The target is a GIY-YIG domain-containing protein from Paenibacillus, possibly a single domain of it.

Target sequence: MADWSRVLPFTPESAELIPEEIGIFVFLTKQLDNRMYKVIYVEQTTNLRARYLDYVNGEEPYLLEHAINYRYVVEPKQEARDAEEKLVLTEGSPTLNLIKNGALSIN

Starting nanobody, numbered sequentially along the chain: QVQLVESGGGLVQVGGSLRLSCVVSGSISNNYWIGWYRQAPGKRREMVADINRVGRTIYAGSVKGRFTISRDNAKKTSYLQMNNVKPEDTGVYYCRLFYNKPYWGQGTQVTVSS

Predicted structure:
Amino acid sequence: MADWSRVLPFTPESAELIPEEIGIFVFLTKQLDNRMYKVIYVEQTTNLRARYLDYVNGEEPYLLEHAINYRYVVEPKQEARDAEEKLVLTEGSPTLNLIKNGALSIN
Amino acid sequence: QVQLVESGGGLVQVGGSLRLSCVVSGSISNNYWIGWYRQAPGKRREMVADINRVGRTIYAGSVKGRFTISRDNAKKTSYLQMNNVKPEDTGVYYCRLFYNKPYWGQGTQVTVSS
């Protein structure tokens, strides 16, 4: 089981909490009525903090508009990252991933 | 080089209103978050409100419903409308612009009196 961080707010100051390590991000909604979070986007990256800053700086406007929270996990092994990402994609059906793959359209 | 110039601070009565402004100058992408932090004597600087490029806002719980942040991208200006002010709102208010790293203004004093 992956060692995901606690849920953190999607804000610029949150970047200081993120290590400069290889791993996986998920971007999340606000906490829902059932105390769960919906996953909006999952991505692997070679540098968690640097990639987070790209999103804070507006590289993906969809996340600026819709993401409230995020989580990350440091995972240096590619096979483990691939397996975890696949699990998130399968179980979460994250909206932004579906849009980028052409499986879903934004109006 | 980025410069932030704050204005609008001063004395305001409990229950009153005050509007702070922060003008951004210099060469910088418009892909920044701009916000307001405040610091009371003996306390840590705390986030009050923040707004990103697409207009999404974040507020500290203590100011929700009373303060409103906005931005005018054409004028490179952020506004903090402070309504129904309380004694605990007293402090130095700093404009903060974030793009890769934080940039800070010099601060403007807000004093809430009865």
């Amino acid at each position: 089981m992956a060692d995901w961080s606690r849920v953190l707010p999607f804000t610029p100051e949150s970047a200081e909490l993120i290590p400069e390590e290889i791993g996986i991000f998920v971007f999340l909604t606000k906490q829902l009525d059932n105390r769960m979070y919906k996953v909006i986007y999952v991505e692997q990256t070679t540098n968690l903090r640097a990639r987070y800053l790209d999103y804070v700086n507006g590289e993906e406007p969809y996340l600026l508009e819709h993401a409230i929270n995020y989580r990350y996990v440091v995972e240096p092994k590619q096979e483990a990252r691939d397996a975890e990402e696949k699990l998130v994609l399968t179980e979460g059906s994250p909206t932004l991933n579906l849009i980028k793959n052409g499986a879903l359209s934004i109006n | 080089q980025v410069q932030l110039v704050e204005s609008g601070g001063g004395l305001v009565q409990v229950g009153g209103s005050l509007r702070l402004s922060c003008v951004v100058s210099g060469s910088i992408s418009n892909n920044y978050w701009i916000g307001w932090y405040r610091q009371a004597p003996g306390k840590r600087r705390e986030m009050v409100a923040d707004i990103n490029r697409v207009g999404r806002t974040i507020y500290a719980g203590s100011v929700k419903g009373r303060f409103t942040i906005s931005r005018d991208n054409a004028k490179k200006t952020s506004y903090l409308q402070m309504n129904n002010v309380k004694p605990e709102d007293t402090g130095v208010y700093y404009c903060r612009l974030f793009y890769n790293k934080p940039y800070w203004g010099q601060g403007t004093q807000v004093t809430v009196s009865s």

All structures and effects described here come from computation, and none has been confirmed by experiment.

## Candidate 1: D50E and R96I

With D50E in the binder's CDR2 and R96I in CDR3, the candidate is predicted to bind far more weakly than the starting sequence. Binder Asp50 lies near the like-charged target Glu13, while binder Arg96 grazes target Pro12 and Glu13. Lengthening the acid and removing a positive charge could worsen repulsion, but no reliable bound structure emerges to show this.

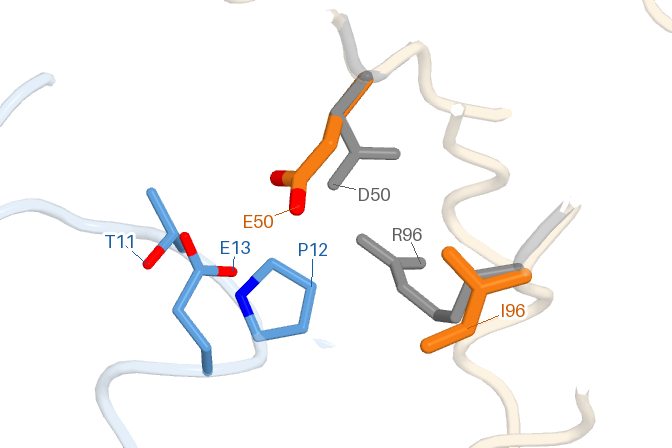
D50E and R96I are overlaid on the parent pose near target Thr11, Pro12 and Glu13, with old side chains gray, new ones orange and target residues blue. Throughout, dashed lines are the polar contacts of just the one model drawn; only those that persist from model to model count as bonds in the text.

## Candidate 2: D50R

D50R alone is also predicted to weaken binding greatly. A positive charge might seem a natural partner for target Glu13, yet the model cannot place this binder with confidence. The long arginine may not fit here.

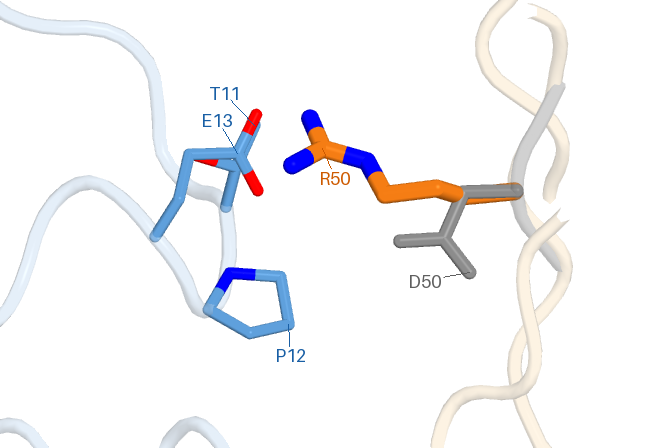
D50R is overlaid on the parent pose beside target Thr11, Pro12 and Glu13.

## Candidate 3: R53N and V54K

Combining R53N and V54K in CDR2 gives much weaker predicted binding. Binder Arg53 only brushes target Gly58, Pro61 and Leu64, whereas binder Val54 rests against target Leu64 and Glu65. Lysine may suit the leucine poorly, although the uncertain pose leaves either replacement suspect.

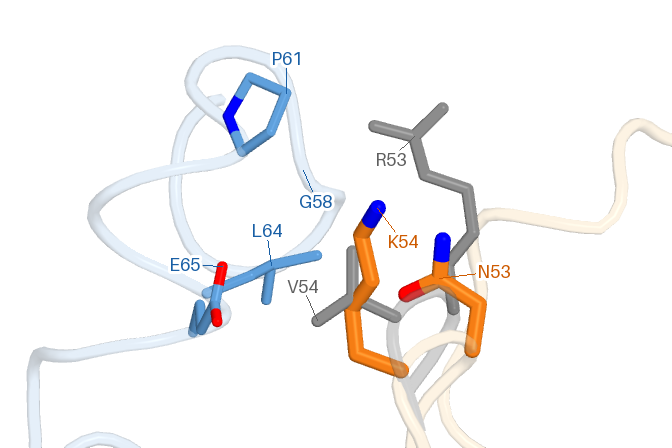
R53N and V54K are shown with target Gly58, Pro61, Leu64 and Glu65.

## Candidate 4: V54Y and R56S

The CDR2 pair V54Y and R56S is predicted to bind far more weakly. Binder Arg56 lies against target Glu65 and Ile68 and hydrogen-bonds to the Ala67 backbone. Serine has much less reach, and tyrosine may crowd the space valine fills, but no dependable pose distinguishes these possibilities.

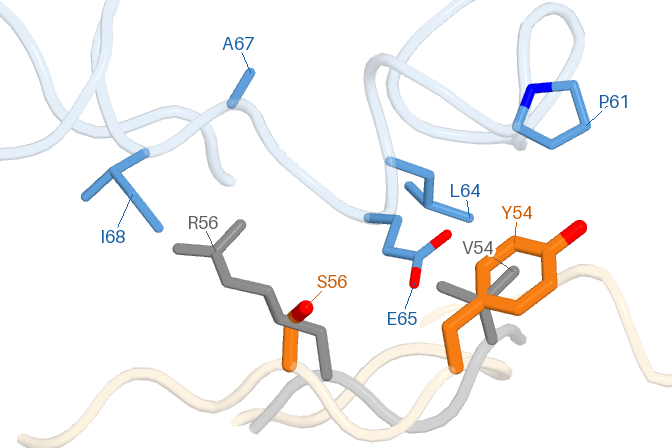
V54Y and R56S appear with target Pro61, Leu64, Glu65, Ala67 and Ile68.

## Candidate 5: R56N and R96P

Predicted binding falls sharply with R56N and R96P, and the binder's placement becomes uncertain. Both replacements remove positive charge near target glutamates, Glu65 and Glu13 respectively. Proline may also distort the strand leading into CDR3.

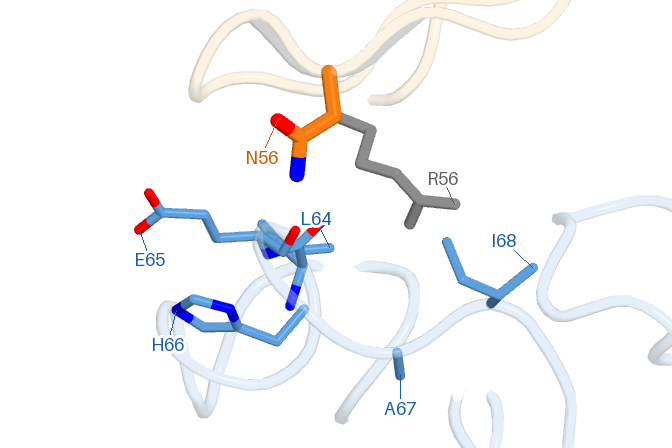
R56N is overlaid on the parent pose beside target Leu64 through Ile68.

## Candidate 6: W33F and Y99N

A candidate carrying W33F in CDR1 and Y99N in CDR3 is predicted to bind much more weakly. Binder Trp33 covers target Pro12, Val56 and Leu64 and hydrogen-bonds to the Val56 backbone, while binder Tyr99 leans on target Asn57. Phenylalanine is smaller than tryptophan and lacks its ring NH, a plausible cause, but neither replacement is isolated and no convincing pose remains.

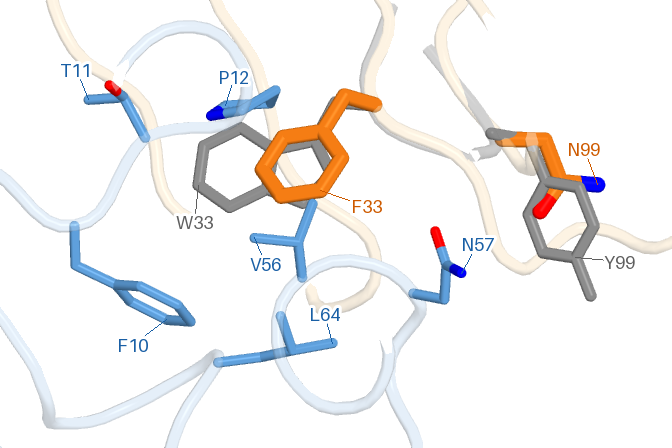
W33F and Y99N are overlaid on the parent pose near target Pro12, Val56, Asn57 and Leu64.

## Candidate 7: N30D and N100R

With N30D in CDR1 and N100R in CDR3, the binder is predicted to bind more tightly. Binder Asn100 hydrogen-bonds to target Asn57. Arginine keeps the bond made through its backbone, lays its long side chain against target Leu53 and forms a salt bridge with Asp54. The backbones of binder Asn31 and Phe98 also gain hydrogen bonds to target Asn57.

Binder position 30 has no stable contact before or after, so Arg100 is the likelier contributor, though the replacements are not separated. Both are carried forward in the parent sequence, the best design so far.

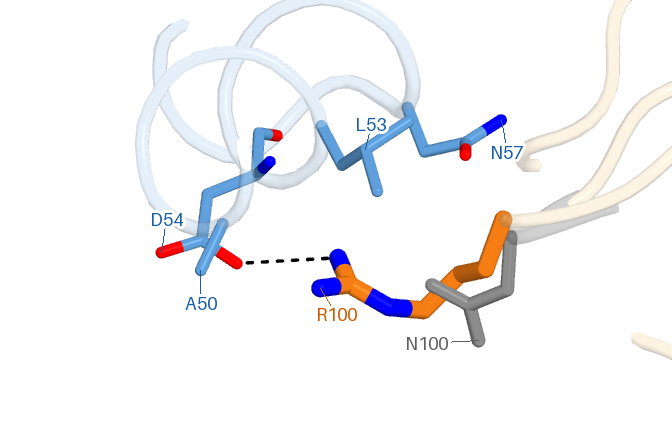
N100R is shown with target Ala50, Leu53, Asp54 and Asn57.

## Candidate 8: R56A and F98P

R56A together with F98P is predicted to bind far more weakly than the new parent sequence, with no trustworthy pose. Binder Phe98 sits against target Pro12, Leu53 and Val56, and its backbone bonds to Asn57. Proline lacks both the aromatic ring and a backbone NH, while alanine cannot match the reach of binder Arg56 toward target Ala67 and Ile68. Either loss could matter.

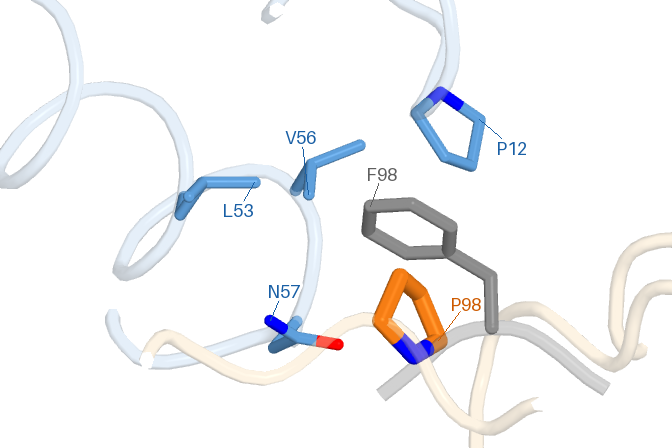
F98P is shown with target Pro12, Leu53, Val56 and Asn57.

## Candidate 9: D50N

Much weaker binding is predicted for D50N. Asparagine removes the like charge near target Glu13 with little change in size, yet the pose becomes unreliable. The contacts do not explain this. Since arginine also fares badly, binder Asp50 may help organize the nanobody's own binding surface.

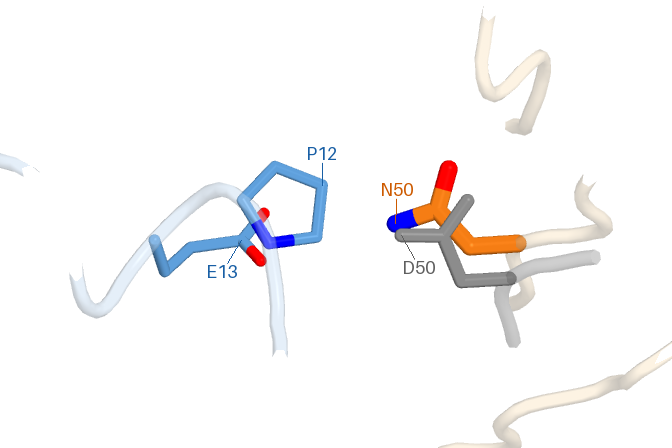
D50N appears beside target Pro12 and Glu13.

## Candidate 10: R53P

The CDR2 replacement R53P is predicted to bind more tightly. Where binder Arg53 only skims target Leu64, proline settles against it. Binder Arg56 gains a hydrogen bond to the target Leu64 backbone and gives up its contact with Ile68. The compact, nonpolar ring plausibly suits leucine and may steady the loop. Pro53 joins the parent sequence.

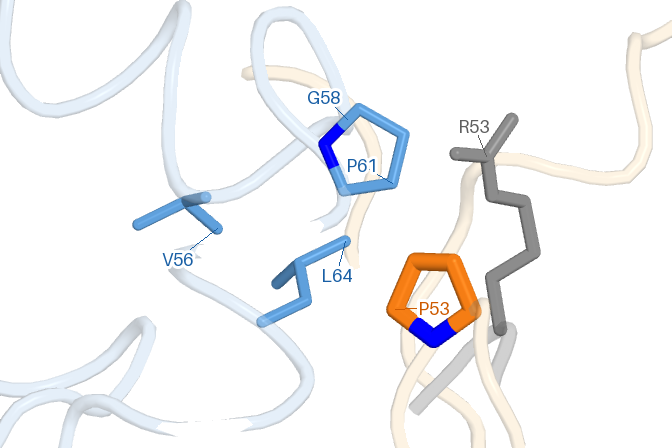
R53P is shown with target Val56, Gly58, Pro61 and Leu64.

## Candidate 11: Y99L

Y99L leaves predicted binding essentially unchanged. Leucine rests against target Asn57 as tyrosine does, suggesting that this contact needs neither an aromatic ring nor a hydroxyl. The parent sequence retains Tyr99.

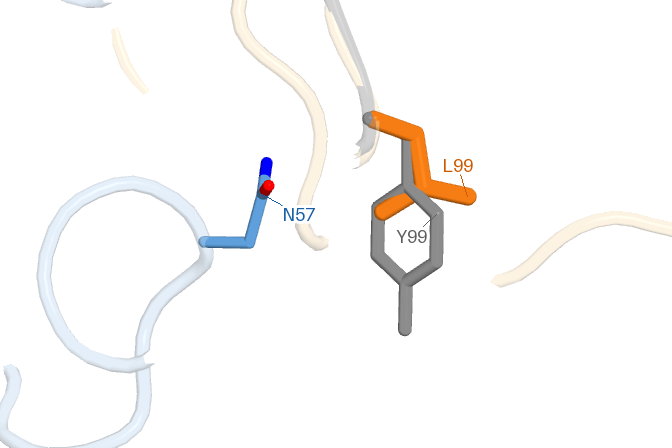
Y99L appears beside target Asn57.

## Candidate 12: V54L and F98S

Together, V54L and F98S are predicted to bind much more weakly. Binder Leu54 preserves valine's contacts with target Leu64 and Glu65. Binder Ser98 still touches target Pro12 and bonds to Asn57 through its backbone, but it loses Leu53 and Val56. The lost contacts point toward position 98.

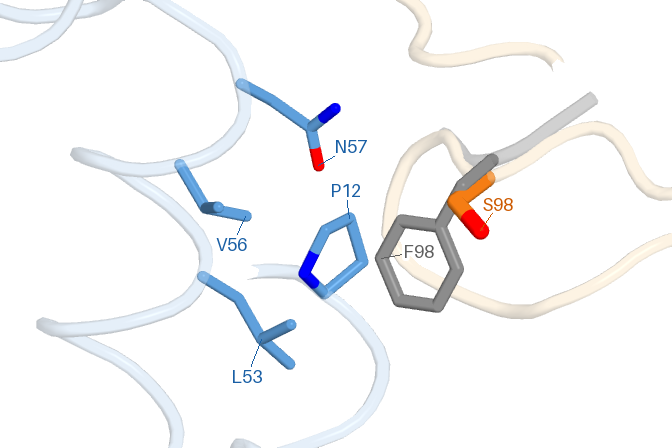
F98S is shown with target Pro12, Leu53, Val56 and Asn57.

## Candidate 13: Y32P

For Y32P in CDR1, the prediction is far weaker binding. Binder Tyr32 has only a glancing contact with target Asn57, and proline has no stable one. The effects spread further: binder Asn31 and Phe98 lose their backbone bonds to target Asn57, and binder Arg100 leaves target Leu53. Tyr32 therefore seems to support the surrounding loops, or proline may bend CDR1 unfavorably.

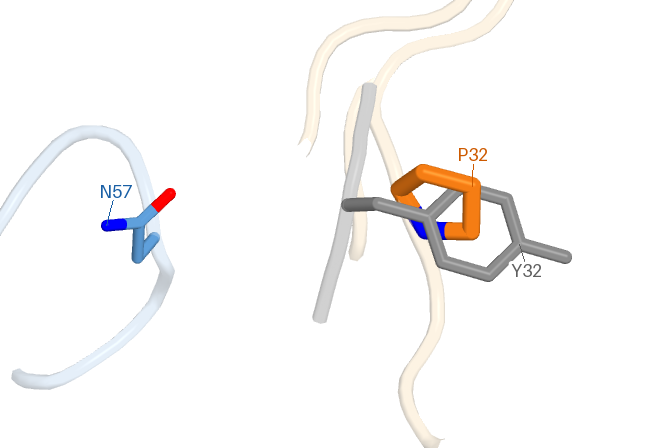
Y32P appears near target Asn57.

## Candidate 14: F98S

On its own, F98S is predicted to bind far more weakly. Serine again keeps target Pro12 and the bond to Asn57 while losing Leu53 and Val56. This replacement is thus sufficient for a large loss, probably because it uncovers a hydrophobic patch. The separate effect of V54L remains unknown.

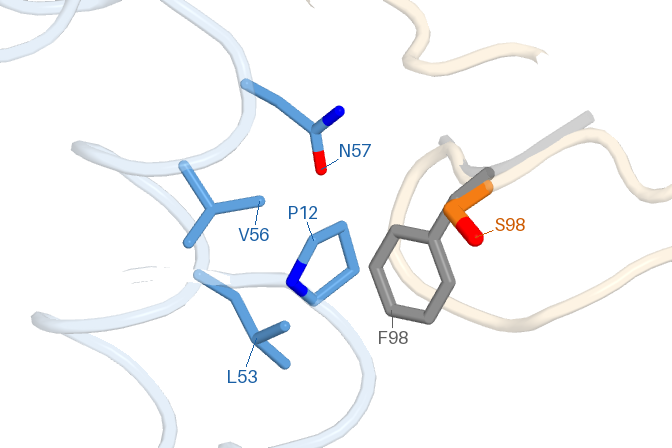
The single replacement F98S is shown with target Pro12, Leu53, Val56 and Asn57.

## Candidate 15: F98D

F98D likewise brings a large drop in predicted binding, this time without a credible pose. Aspartate offers a short, charged side chain to the nonpolar target Pro12, Leu53 and Val56. As with serine and proline, the result fits a need for a large hydrophobic group.

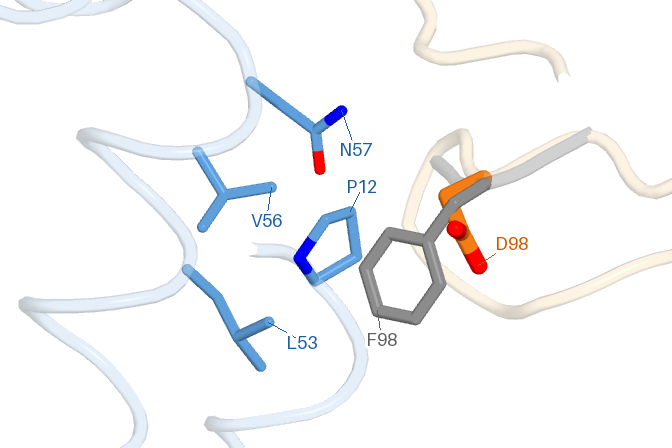
F98D is overlaid on the parent pose beside target Pro12, Leu53, Val56 and Asn57.

## Candidate 16: R56N and Y99F

The pairing of R56N and Y99F is predicted to bind more weakly. Binder Asn56 maintains arginine's hydrogen bonds to the target Leu64 and Ala67 backbone, but binder Phe99 has no lasting contact with target Asn57. Binder Tyr37 newly packs against target Glu13. The cost may come from the lost Asn57 contact, which leucine preserves, or from removing the charge at binder position 56.

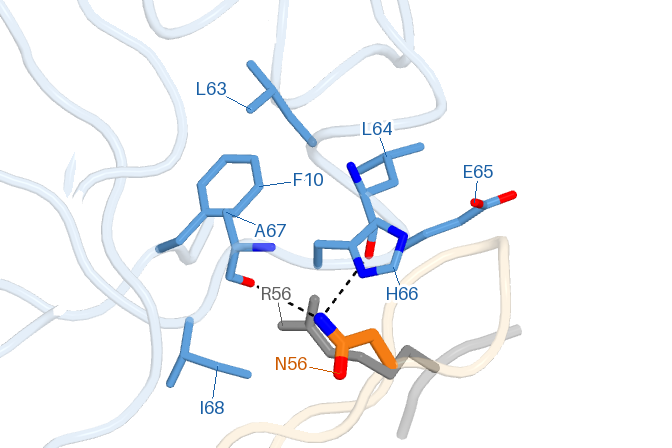
R56N is shown with target Phe10 and Leu63 through Ile68.

## Candidate 17: R100N and P102A

Weaker binding is predicted when R100N accompanies P102A in CDR3. The restored binder Asn100 hydrogen-bonds to target Asn57 but loses the Leu53 contact and the Asp54 salt bridge. Binder Asn31 and Phe98 also lose their backbone bonds to target Asn57. This mirrors Candidate 7 and supports a role for Arg100, although P102A, which has no stable target contact, could affect loop shape.

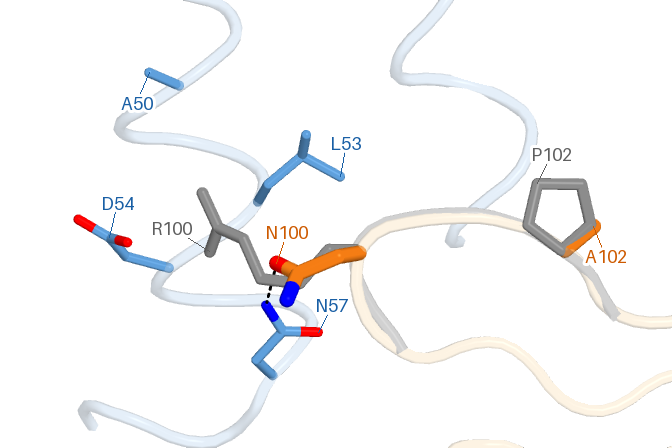
R100N and P102A are shown with target Ala50, Leu53, Asp54 and Asn57.

## What the predictions favor

The best design is Candidate 10, which carries N30D, R53P and N100R and is predicted to bind far more tightly than the starting nanobody.

Final sequence: QVQLVESGGGLVQVGGSLRLSCVVSGSISDNYWIGWYRQAPGKRREMVADINPVGRTIYAGSVKGRFTISRDNAKKTSYLQMNNVKPEDTGVYYCRLFYRKPYWGQGTQVTVSS

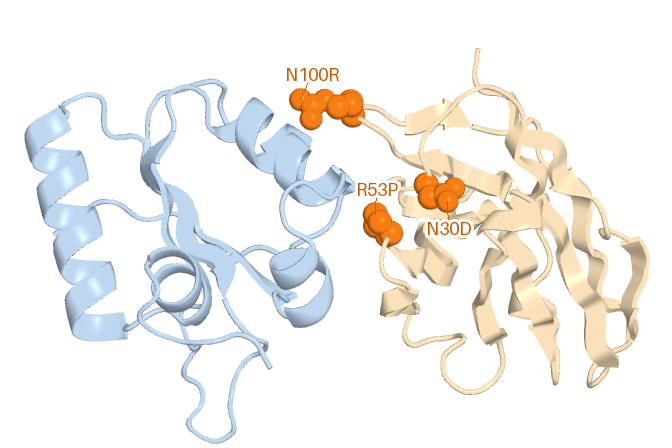
The final complex shows the target in pale blue and the binder in pale orange, with side chains that differ from the start as orange spheres.

The predictions favor covering the target's hydrophobic Pro12, Leu53, Val56 and Leu64. Binder Trp33 and Phe98 supply large aromatic side chains, with the clearest evidence for Phe98. Compact, nonpolar Pro53 and Val54 rest on target Leu64, while binder Asn52 and Arg56 hydrogen-bond to the backbone there.

Around this patch, the models favor arginine at binder position 100, long enough to touch target Leu53 and pair with Asp54. Target Asn57 takes backbone hydrogen bonds from the binder's Asn31, Phe98 and Arg100, and accepts either tyrosine or leucine at binder position 99. In the final model, target Glu13 forms a salt bridge with binder Arg96 and a hydrogen bond with framework Tyr37.

The predictions argue against small or charged residues at binder position 98, proline at 32, and replacing Asp50 merely to relieve its apparent repulsion. Retaining binder Trp33, Val54, Arg56 and Arg96 is the cautious choice, although their replacements appear only in pairs.